# Mutating a minibinder against a bacterial PLAT domain-containing protein

The site on this bacterial PLAT domain-containing protein poses two chemical problems at once: nonpolar side chains need covering, and exposed strand backbone needs hydrogen-bond partners. The starting binder, 71 residues long, meets it with three helices and a C-terminal strand.

Target sequence: MTTYNVTVEELRNIVTTSAATPDKVYVKILATAGGQQGGLLTGSTEPNAATGAEGNWYIWQMGSGEARLFGPKASGAWPAEYIPLTGADRHIHTQGSAATTWTVTHGLGGYPSVTVVDSTDTVVIGGVQYDSETQVTLTFSAAFSGSAYLT

Starting binder: SKTWSKKEMKEAFEEFIKKAEEGSPEEAMSEFYKEVENANLSKKRKRFLIILMVIFELMKKNGFKVTLYIF

The predicted pose of the binder on its target:
């Protein structure tokens, strides 16, 4: 992990860092009262068709401390795909509908440890398939609702 | 498509900074995004350059402090 105090000079040096394909990049941003700087907007809600103008970028600063970068706005719409600016050290999946198979998409960029609980917070043991660095599939002998904690 | 060397990446980012400071930040961001999108670079490298573009715009606003963690 490399941490930078960000100046314009540091940005120029960081562009060519030997870690040419960083796996995770976290950005800590001090909260502001929403606004615009050039073509960049910030706000506390998910962007919709009325948010911003063609070509803008938008940072959704969530109450959890998570931040997501959307853009550019094109043809009156924001792309559904986003860039996470605050990396999660863990992911919590909530399965509201009982199922024997839980598909869990996470933003951890790796193969996390998985703990599953039912609706009474009792641990349930099941199968874990690591589909990719961003998805696991959980399988169980009976359908239930609950949560999965990925770390 | 153009393969970017380290020198070319730095030059492209410096041109973005120059245009954003001397002219329209919106035009500078649009032009840099197009150049990055068209460059022969990995998806992760393109994402990284876009993050740096956004950080630069955040730094121009008074009272912003930005800490960057790279893994």
């Amino acid at each position: 992990m490399t941490t930078y105090n960000v100046t314009v000079e540091e940005l120029r040096n960081i562009v060519t860092t030997s870690a040419a394909t960083p796996d995770k990049v976290y950005v800590k941003i001090l909260a502001t009262a929403g606004g615009q700087q050039g073509g960049l907007l910030t706000g506390s809600t998910e962007p919709n068709a009325a948010t911003g103008a063609e070509g803008n970028w938008y940072i959704w600063q969530m109450g959890s401390g998570e931040a997501r970068l959307f853009g550019p706005k094109a043809s009156g719409a924001w792309p559904a795909e986003y860039i996470p600016l605050t990396g999660a050290d863990r992911h919590i999946h909530t399965q509201g509908s009982a199922a024997t198979t839980w598909t869990v998409t996470h933003g951890l960029g790796g193969y996390p440890s998985v703990t599953v609980v039912d609706s009474t917070d009792t641990v349930v043991i099941g199968g874990v398939q690591y589909d990719s660095e961003t998805q696991v599939t959980l399988t169980f002998s009976a359908a239930f609702s609950g949560s999965a904690y990925l770390t | 498509s153009k393969t970017w060397s380290k020198k070319e990446m730095k030059e492209a980012f410096e041109e973005f900074i120059k245009k954003a400071e001397e002219g329209s930040p919106e035009e500078a961001m649009s032009e840099f995004y197009k150049e990055v999108e068209n460059a022969n670079l990995s998806k992760k490298r393109k994402r990284f350059l876009i993050i740096l573009m956004v950080i630069f715009e955040l730094m121009k606003k008074n009272g912003f402090k930005v800490t960057l963690y790279i893994f």

All structures and effects on binding here are computed by a model, and none is measured. Each step is compared with the parent sequence, the best design up to that point. Target residues are labelled as such; all others belong to the binder.

## Step 1: p.Met29Leu + p.Leu58Phe + p.Tyr69Gln

Predicted affinity is far lower, and the model finds no reliable placement. In the parent, Met29 touches target Gly39 and Trp57, Leu58 sits among target Ile29, Leu40 and Ile59, and Tyr69 lies against target Thr3 and Tyr26. Three separate patches change, so the cause is unresolved.

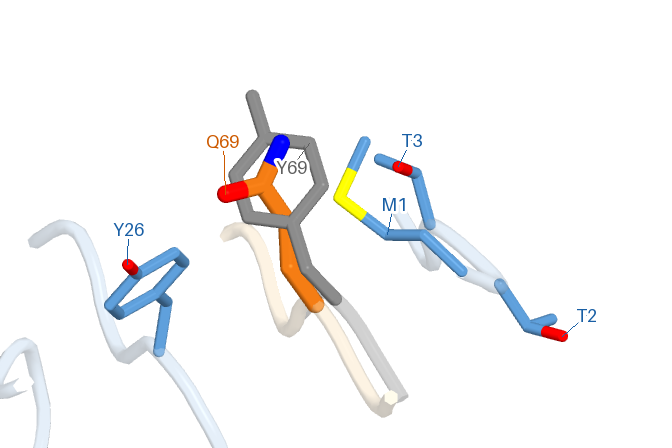
p.Tyr69Gln near target Thr3 and Tyr26, with the old side chain gray, the new one orange and target residues blue. Here and below, any dashes link polar atoms that lie close in one sampled model; the description keeps to bonds found in a majority of the models.

## Step 2: p.Ser42Ile + p.Leu52Gln

The variant is much less likely to bind, by the model, and has no dependable pose. Loop residue Ser42 only grazes the target, whereas Leu52 in helix 3 covers target Ile14 and Val15. Placing a polar amide against those hydrocarbons is the more plausible cost.

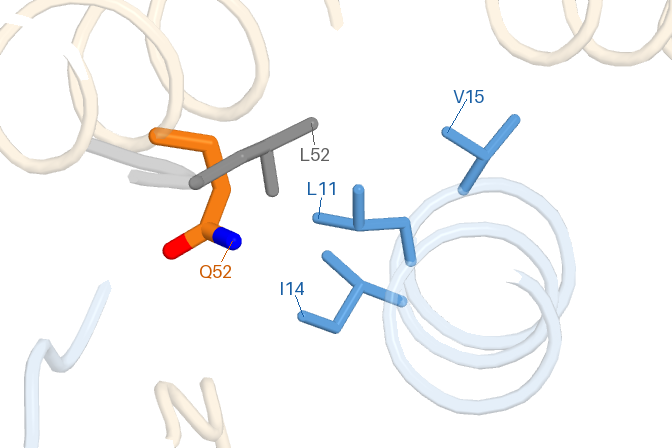
p.Leu52Gln with target Leu11, Ile14 and Val15.

## Step 3: p.Ile70Leu + p.Phe71Tyr

Predicted affinity is essentially unchanged, and the parent stays. Both strand-end residues keep their backbone hydrogen bonds. Leu70 still meets target Tyr4 and Pro22 and adds target Val25, while Tyr71 keeps the neighbors Phe71 had. Conservative swaps appear tolerated here.

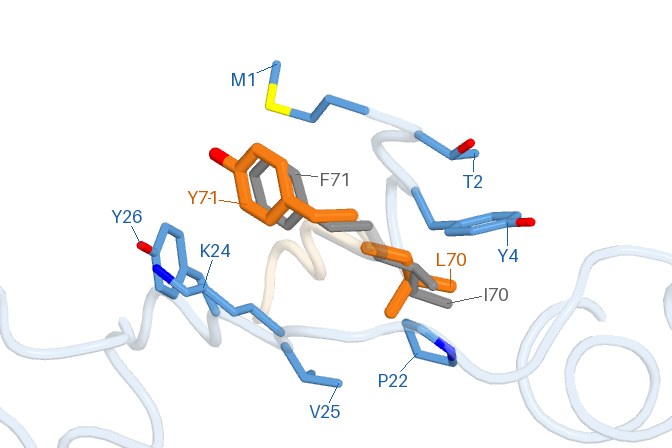
p.Ile70Leu + p.Phe71Tyr with target Met1, Tyr4, Pro22, Lys24 and Tyr26.

## Step 4: p.Val54Tyr + p.Phe64Val + p.Tyr69Glu

The modelled interface deteriorates sharply, leaving no trustworthy pose. Tyrosine may be too large for Val54's place among target Leu40, Ile59 and Leu69. The other mutations remove Phe64's ring from target Ile29 and put a charge beside target Tyr26. Any could contribute.

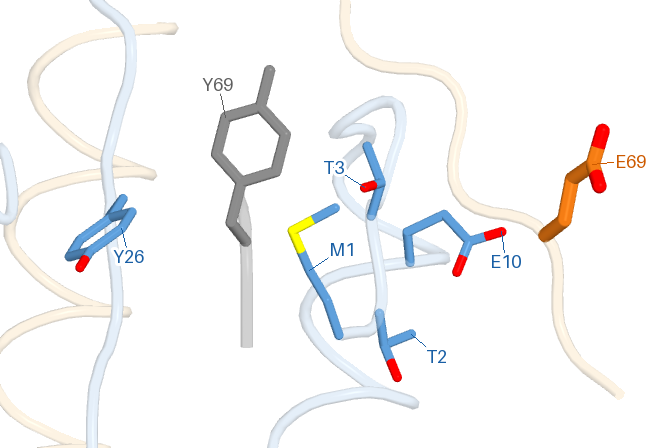
p.Tyr69Glu, laid onto the earlier design's pose, with target Thr3 and Tyr26.

## Step 5: p.Arg45Lys + p.Leu68Val + p.Tyr69Met

The model sees about the same affinity, so nothing is carried forward. Lys45 touches target Thr21 but lacks the arginine's hydrogen bonds to target Val15 and Ala20. Val68 trades target Tyr4, Ile14 and Val25 for target Val6, and Met69 shifts toward target Met1. Both keep their backbone pairing, which may explain the tolerance.

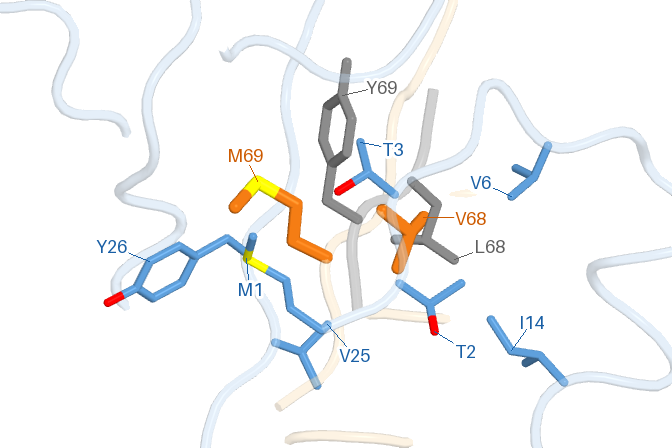
p.Leu68Val + p.Tyr69Met with target Met1, Thr3, Val6 and Tyr26.

## Step 6: p.Arg45Asn + p.Tyr69Trp

Predicted binding holds level, and the parent remains. Asn45, at the start of helix 3, hardly reaches the target. Trp69 spreads further than tyrosine, adding target Met1 and Lys28. Either Arg45's hydrogen bonds matter little or gains elsewhere offset their loss.

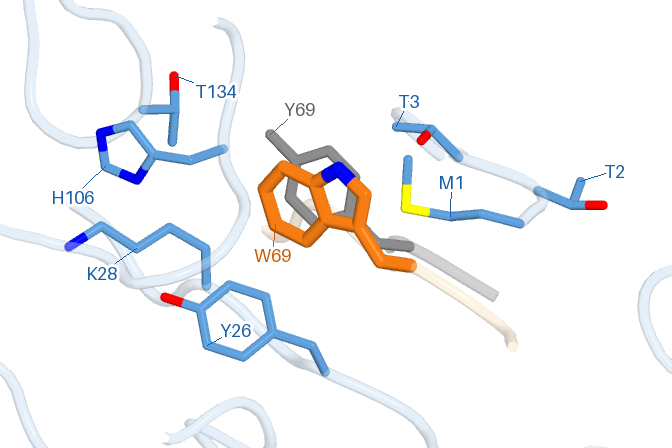
p.Tyr69Trp with target Met1, Thr3, Tyr26 and Lys28.

## Step 7: p.Lys61Phe + p.Phe64Tyr

The modelled interface improves, and this variant becomes the parent sequence. Tyr64, in the loop before the strand, retains phenylalanine's contacts with target Ile29 and Thr32, adds target Ala31 and hydrogen-bonds to target Thr42. Position 61 stays marginal, though neighboring Asn62 gains a bond to the backbone of target Gln37. The added hydroxyl is an attractive explanation, but it is not tested alone.

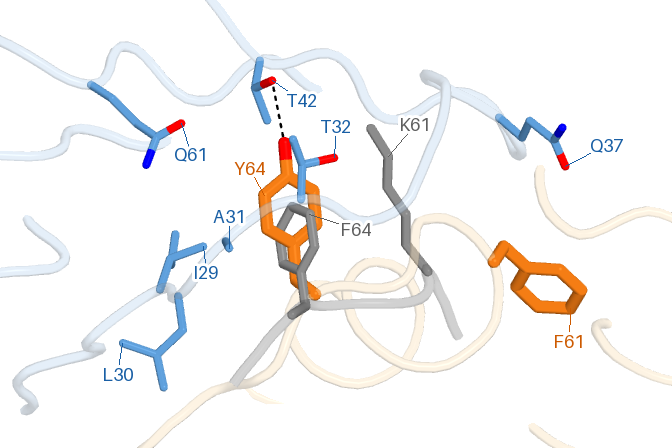
p.Lys61Phe + p.Phe64Tyr with target Ile29, Thr32, Gln37 and Thr42.

## Step 8: p.Ile51Leu + p.Leu52Met + p.Leu58Tyr

This variant is predicted to bind far more weakly. All three mutations lie on helix 3's nonpolar face. Leu51 exchanges target Ile83 for target Val27, Met52 exchanges target Ile14 for target Leu11, and Tyr58 loses target Ile59. The surface seems to require a particular shape as well as hydrophobicity.

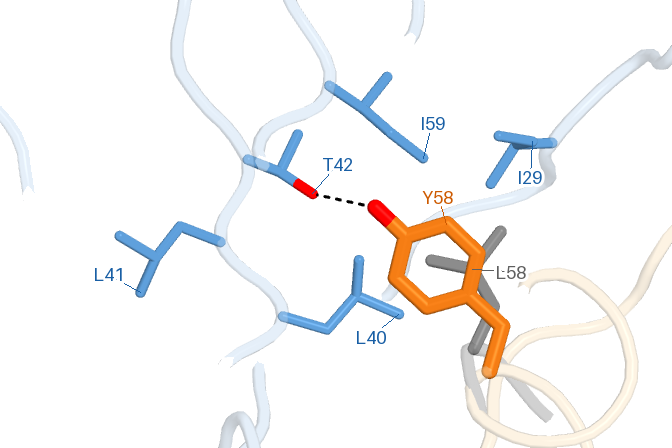
p.Leu58Tyr with target Ile29, Leu40 and Ile59.

## Step 9: p.Leu58Ile + p.Leu68Trp + p.Tyr69Met

Predicted affinity drops steeply. Ile58 and Met69 keep their predecessors' partners, and Trp68 adds target Val6 and Val27. However, Val66 loses its backbone hydrogen bond to target Val6. The bulky indole may pry the strand away, although altered branching at 58 could also hurt.

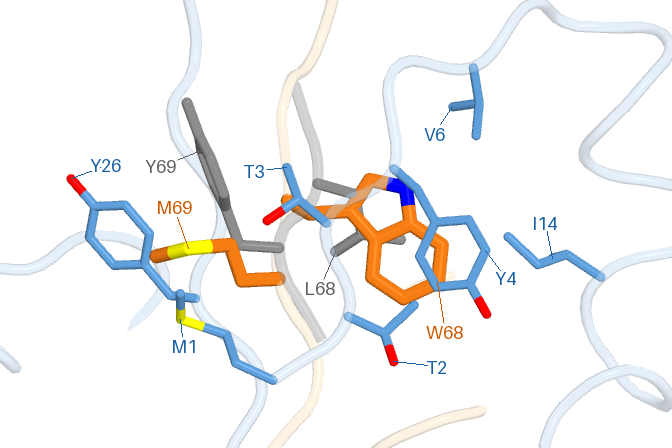
p.Leu68Trp + p.Tyr69Met with target Thr3, Tyr4, Val6, Ile14 and Tyr26.

## Step 10: p.Met53Ala + p.Asn62Leu + p.Tyr69Ala

By the model, binding is less likely. Ala53 no longer reaches target Trp57. Leu62 touches target Gln36 and Gln37 but cannot replace asparagine's side-chain hydrogen bond. Ala69 keeps only its backbone bond to target Tyr26. Each mutation gives something up, and their shares cannot be separated.

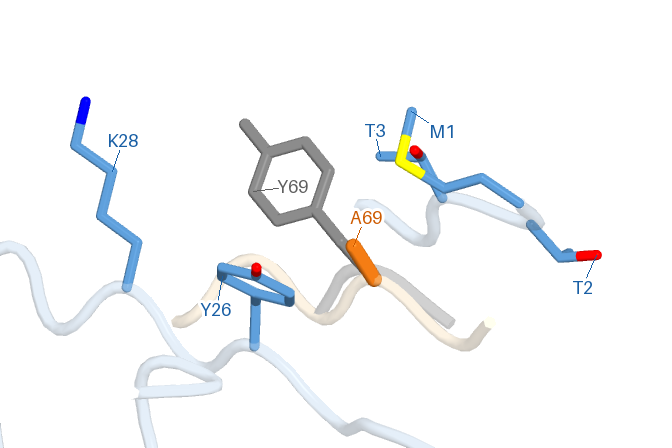
p.Tyr69Ala with target Met1, Thr3 and Tyr26.

## Step 11: p.Tyr33Leu + p.Arg45Phe + p.Val66Met

Predicted affinity is much lower, with no credible docking. In the parent, Tyr33 of helix 2 rests on target Trp57 and Pro72, Arg45 touches target Thr21, and Val66 pairs with the backbone of target Val6. Losing the aromatic ring, or a β-branched residue suited to a strand, could be responsible.

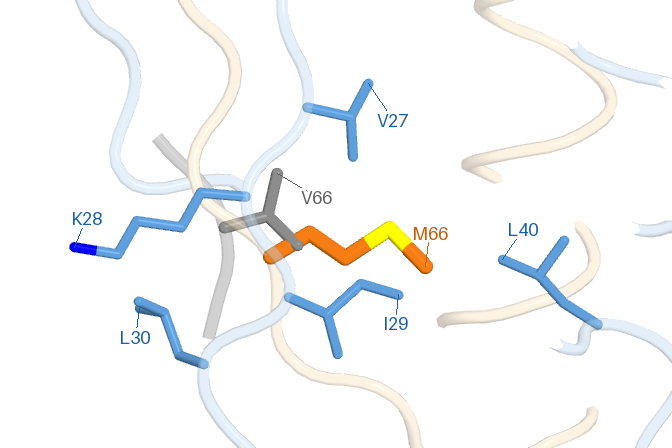
p.Val66Met with target Val27, Ile29 and Leu40.

## Step 12: p.Lys6Asn + p.Tyr33Leu

The modelled interface deteriorates severely. Position 6 in helix 1 only brushes the target before and after. Leu33 keeps target Trp57 but swaps target Pro72 for target Ile83, and Met29 loses target Gly39. Both variants carrying Leu33 fare badly, suggesting that tyrosine's flat ring helps seat helix 2.

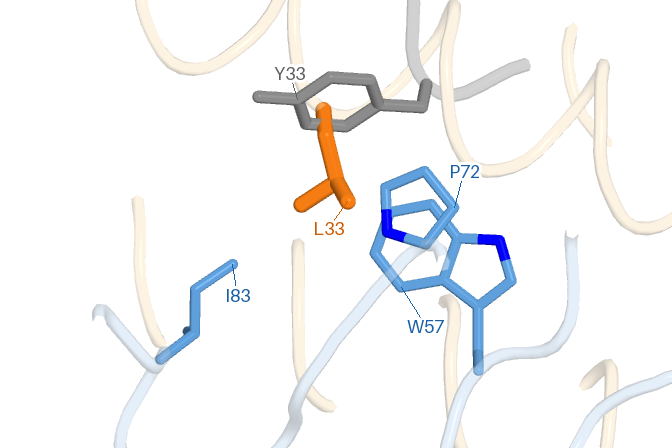
p.Tyr33Leu with target Trp57, Pro72 and Ile83.

## Step 13: p.Phe13Met + p.Leu68Arg

Weaker binding is predicted. Met13 in helix 1 fails to hold phenylalanine's contacts with target Leu11 and Val15. Arg68 keeps its backbone bond but brings a charge beside target Val6 and Ile14, a probable desolvation cost. Further along the strand, Phe71 loses its bond to target Asp23.

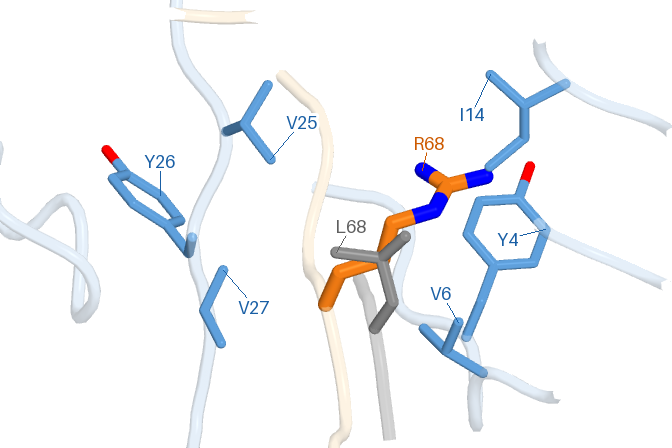
p.Leu68Arg with target Tyr4, Val6, Ile14 and Val25.

## Step 14: p.Phe13Met + p.Met29Gln + p.Phe61Leu

The variant is less likely to bind, by the model. Met13 reaches target Val15 but again misses target Leu11, and Leu61 remains peripheral. Gln29 hydrogen-bonds to the backbone of target Gly39 and Gly55 while leaving target Trp57. The new polar bonds apparently do not repay the lost nonpolar cover.

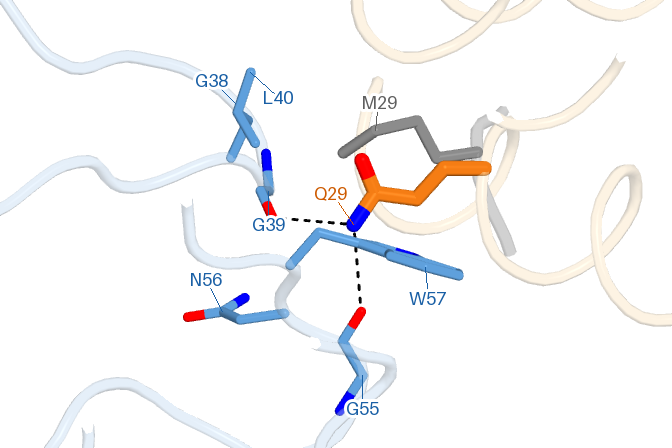
p.Met29Gln with target Gly39, Gly55 and Trp57.

## Step 15: p.Glu14Lys + p.Ile51Asn

Predicted affinity falls a long way, and the model cannot settle on a pose. Lys14 puts a like charge where glutamate lies against target Arg12. Asn51 puts an amide where isoleucine spans target Val25 and Ile83. Either mismatch could suffice.

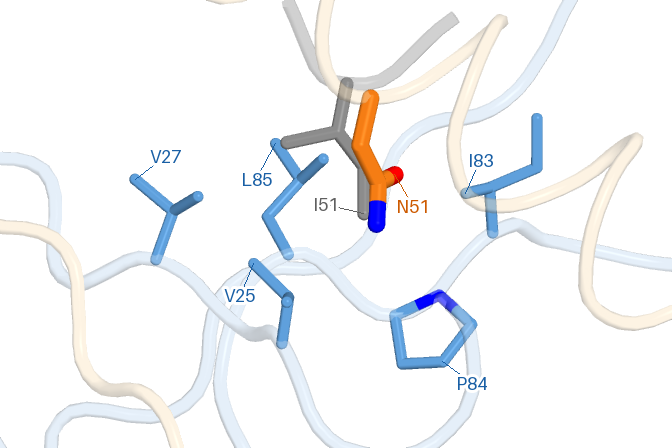
p.Ile51Asn with target Val25, Val27 and Ile83.

## Step 16: p.Ile17Ser + p.Glu26Asp + p.Lys65Arg

The model predicts much weaker binding. Ser17 replaces isoleucine's packing against target Arg12 with a hydrogen bond, Asp26 adds a bond to target Gly39, and Arg65 preserves lysine's contacts with target Leu30. Lys43 loses its salt bridge to target Glu81, but the contacts do not explain so large a drop.

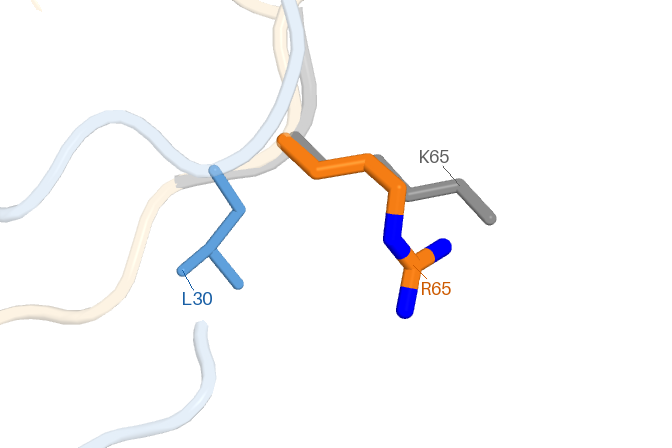
p.Lys65Arg with target Leu30.

## Step 17: p.Glu26Pro + p.Phe71Met

Predicted affinity is lower. Pro26 keeps target Gly38 and adds target Gly39, though proline may alter helix 2. Met71 still touches target Met1 and Lys24 but loses the backbone bond to target Asp23. Since tyrosine is tolerated here, a ring may help anchor the strand's end.

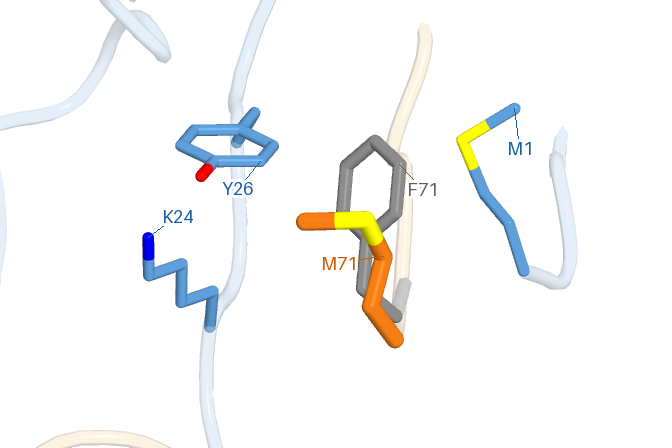
p.Phe71Met with target Met1, Lys24 and Tyr26.

## Step 18: p.Lys6Asn + p.Met59Ile + p.Phe61Val

This variant is predicted to bind more tightly and becomes the parent sequence. In helix 3, Ile59 keeps methionine's contacts with target Val6 and Thr7 and adds target Val8. Val61 settles against target Gln37, which phenylalanine only skimmed. Compact, branched side chains may fit better here, though neither is isolated. Asn6 makes no lasting contact, and its presence in this improved design points further to Leu33 as the problem in step 12.

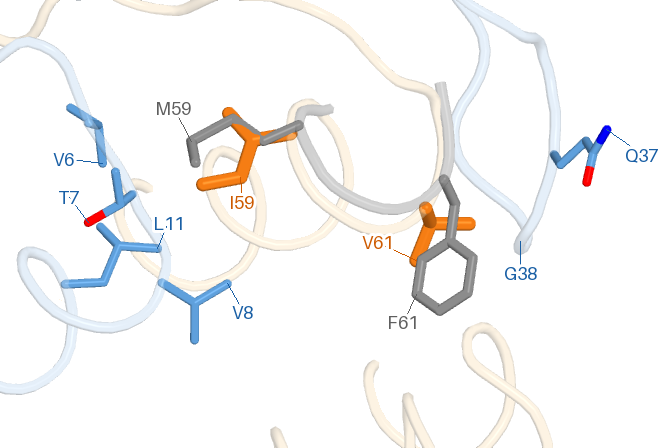
p.Met59Ile + p.Phe61Val with target Val6, Thr7, Val8 and Gln37.

## The final design

The best design comes from step 18 and carries p.Lys6Asn + p.Met59Ile + p.Lys61Val + p.Phe64Tyr relative to the start. Its predicted affinity is far higher than the starting binder's, and the model is confident in its interface.

Final binder: SKTWSNKEMKEAFEEFIKKAEEGSPEEAMSEFYKEVENANLSKKRKRFLIILMVIFELIKVNGYKVTLYIF

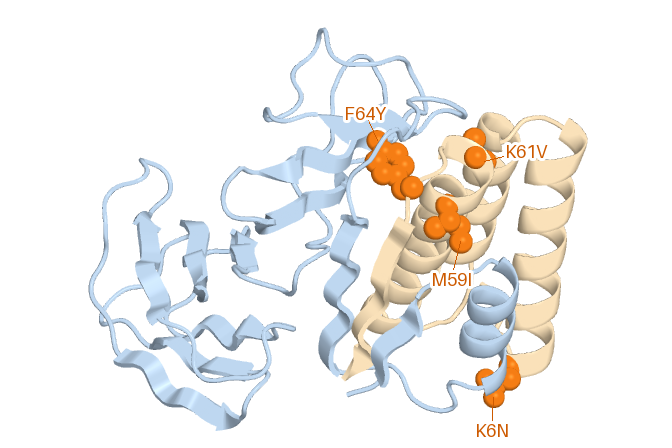
The final complex, with the target pale blue, the binder pale orange and side chains that differ from the start as orange spheres.

## What this target wants from a binder

The predictions favor a closely fitted nonpolar face on helix 3: Phe48, Ile51, Leu52, Val54, Ile55, Leu58 and Ile59. Around it, they favor aromatic Phe13 against target Leu11 and Val15, with Met29, Tyr33 and Met53 covering target Trp57. Where helix 3 ends, the preferred combination is compact Val61, Asn62 bonding to the target's loop backbone, and Tyr64 bonding to target Thr42.

Residues 65 to 71 carry the backbone pairing. Here the model accepts leucine or valine at 68, tyrosine, tryptophan or methionine at 69, isoleucine or leucine at 70, and phenylalanine or tyrosine at 71. At the rim, Glu14, Lys43 and Lys44 complement target Arg12, Glu81 and Asp23, respectively.

Because mutations come in groups, individual assignments remain inferences. The predictions disfavor polar residues at 51 and 52, extra bulk at 54, replacing Leu58, bulk or charge at 68, and removing the rings at 13 and 33. They reward extra contacts or hydrogen bonds only when nonpolar fit and strand pairing appear to survive.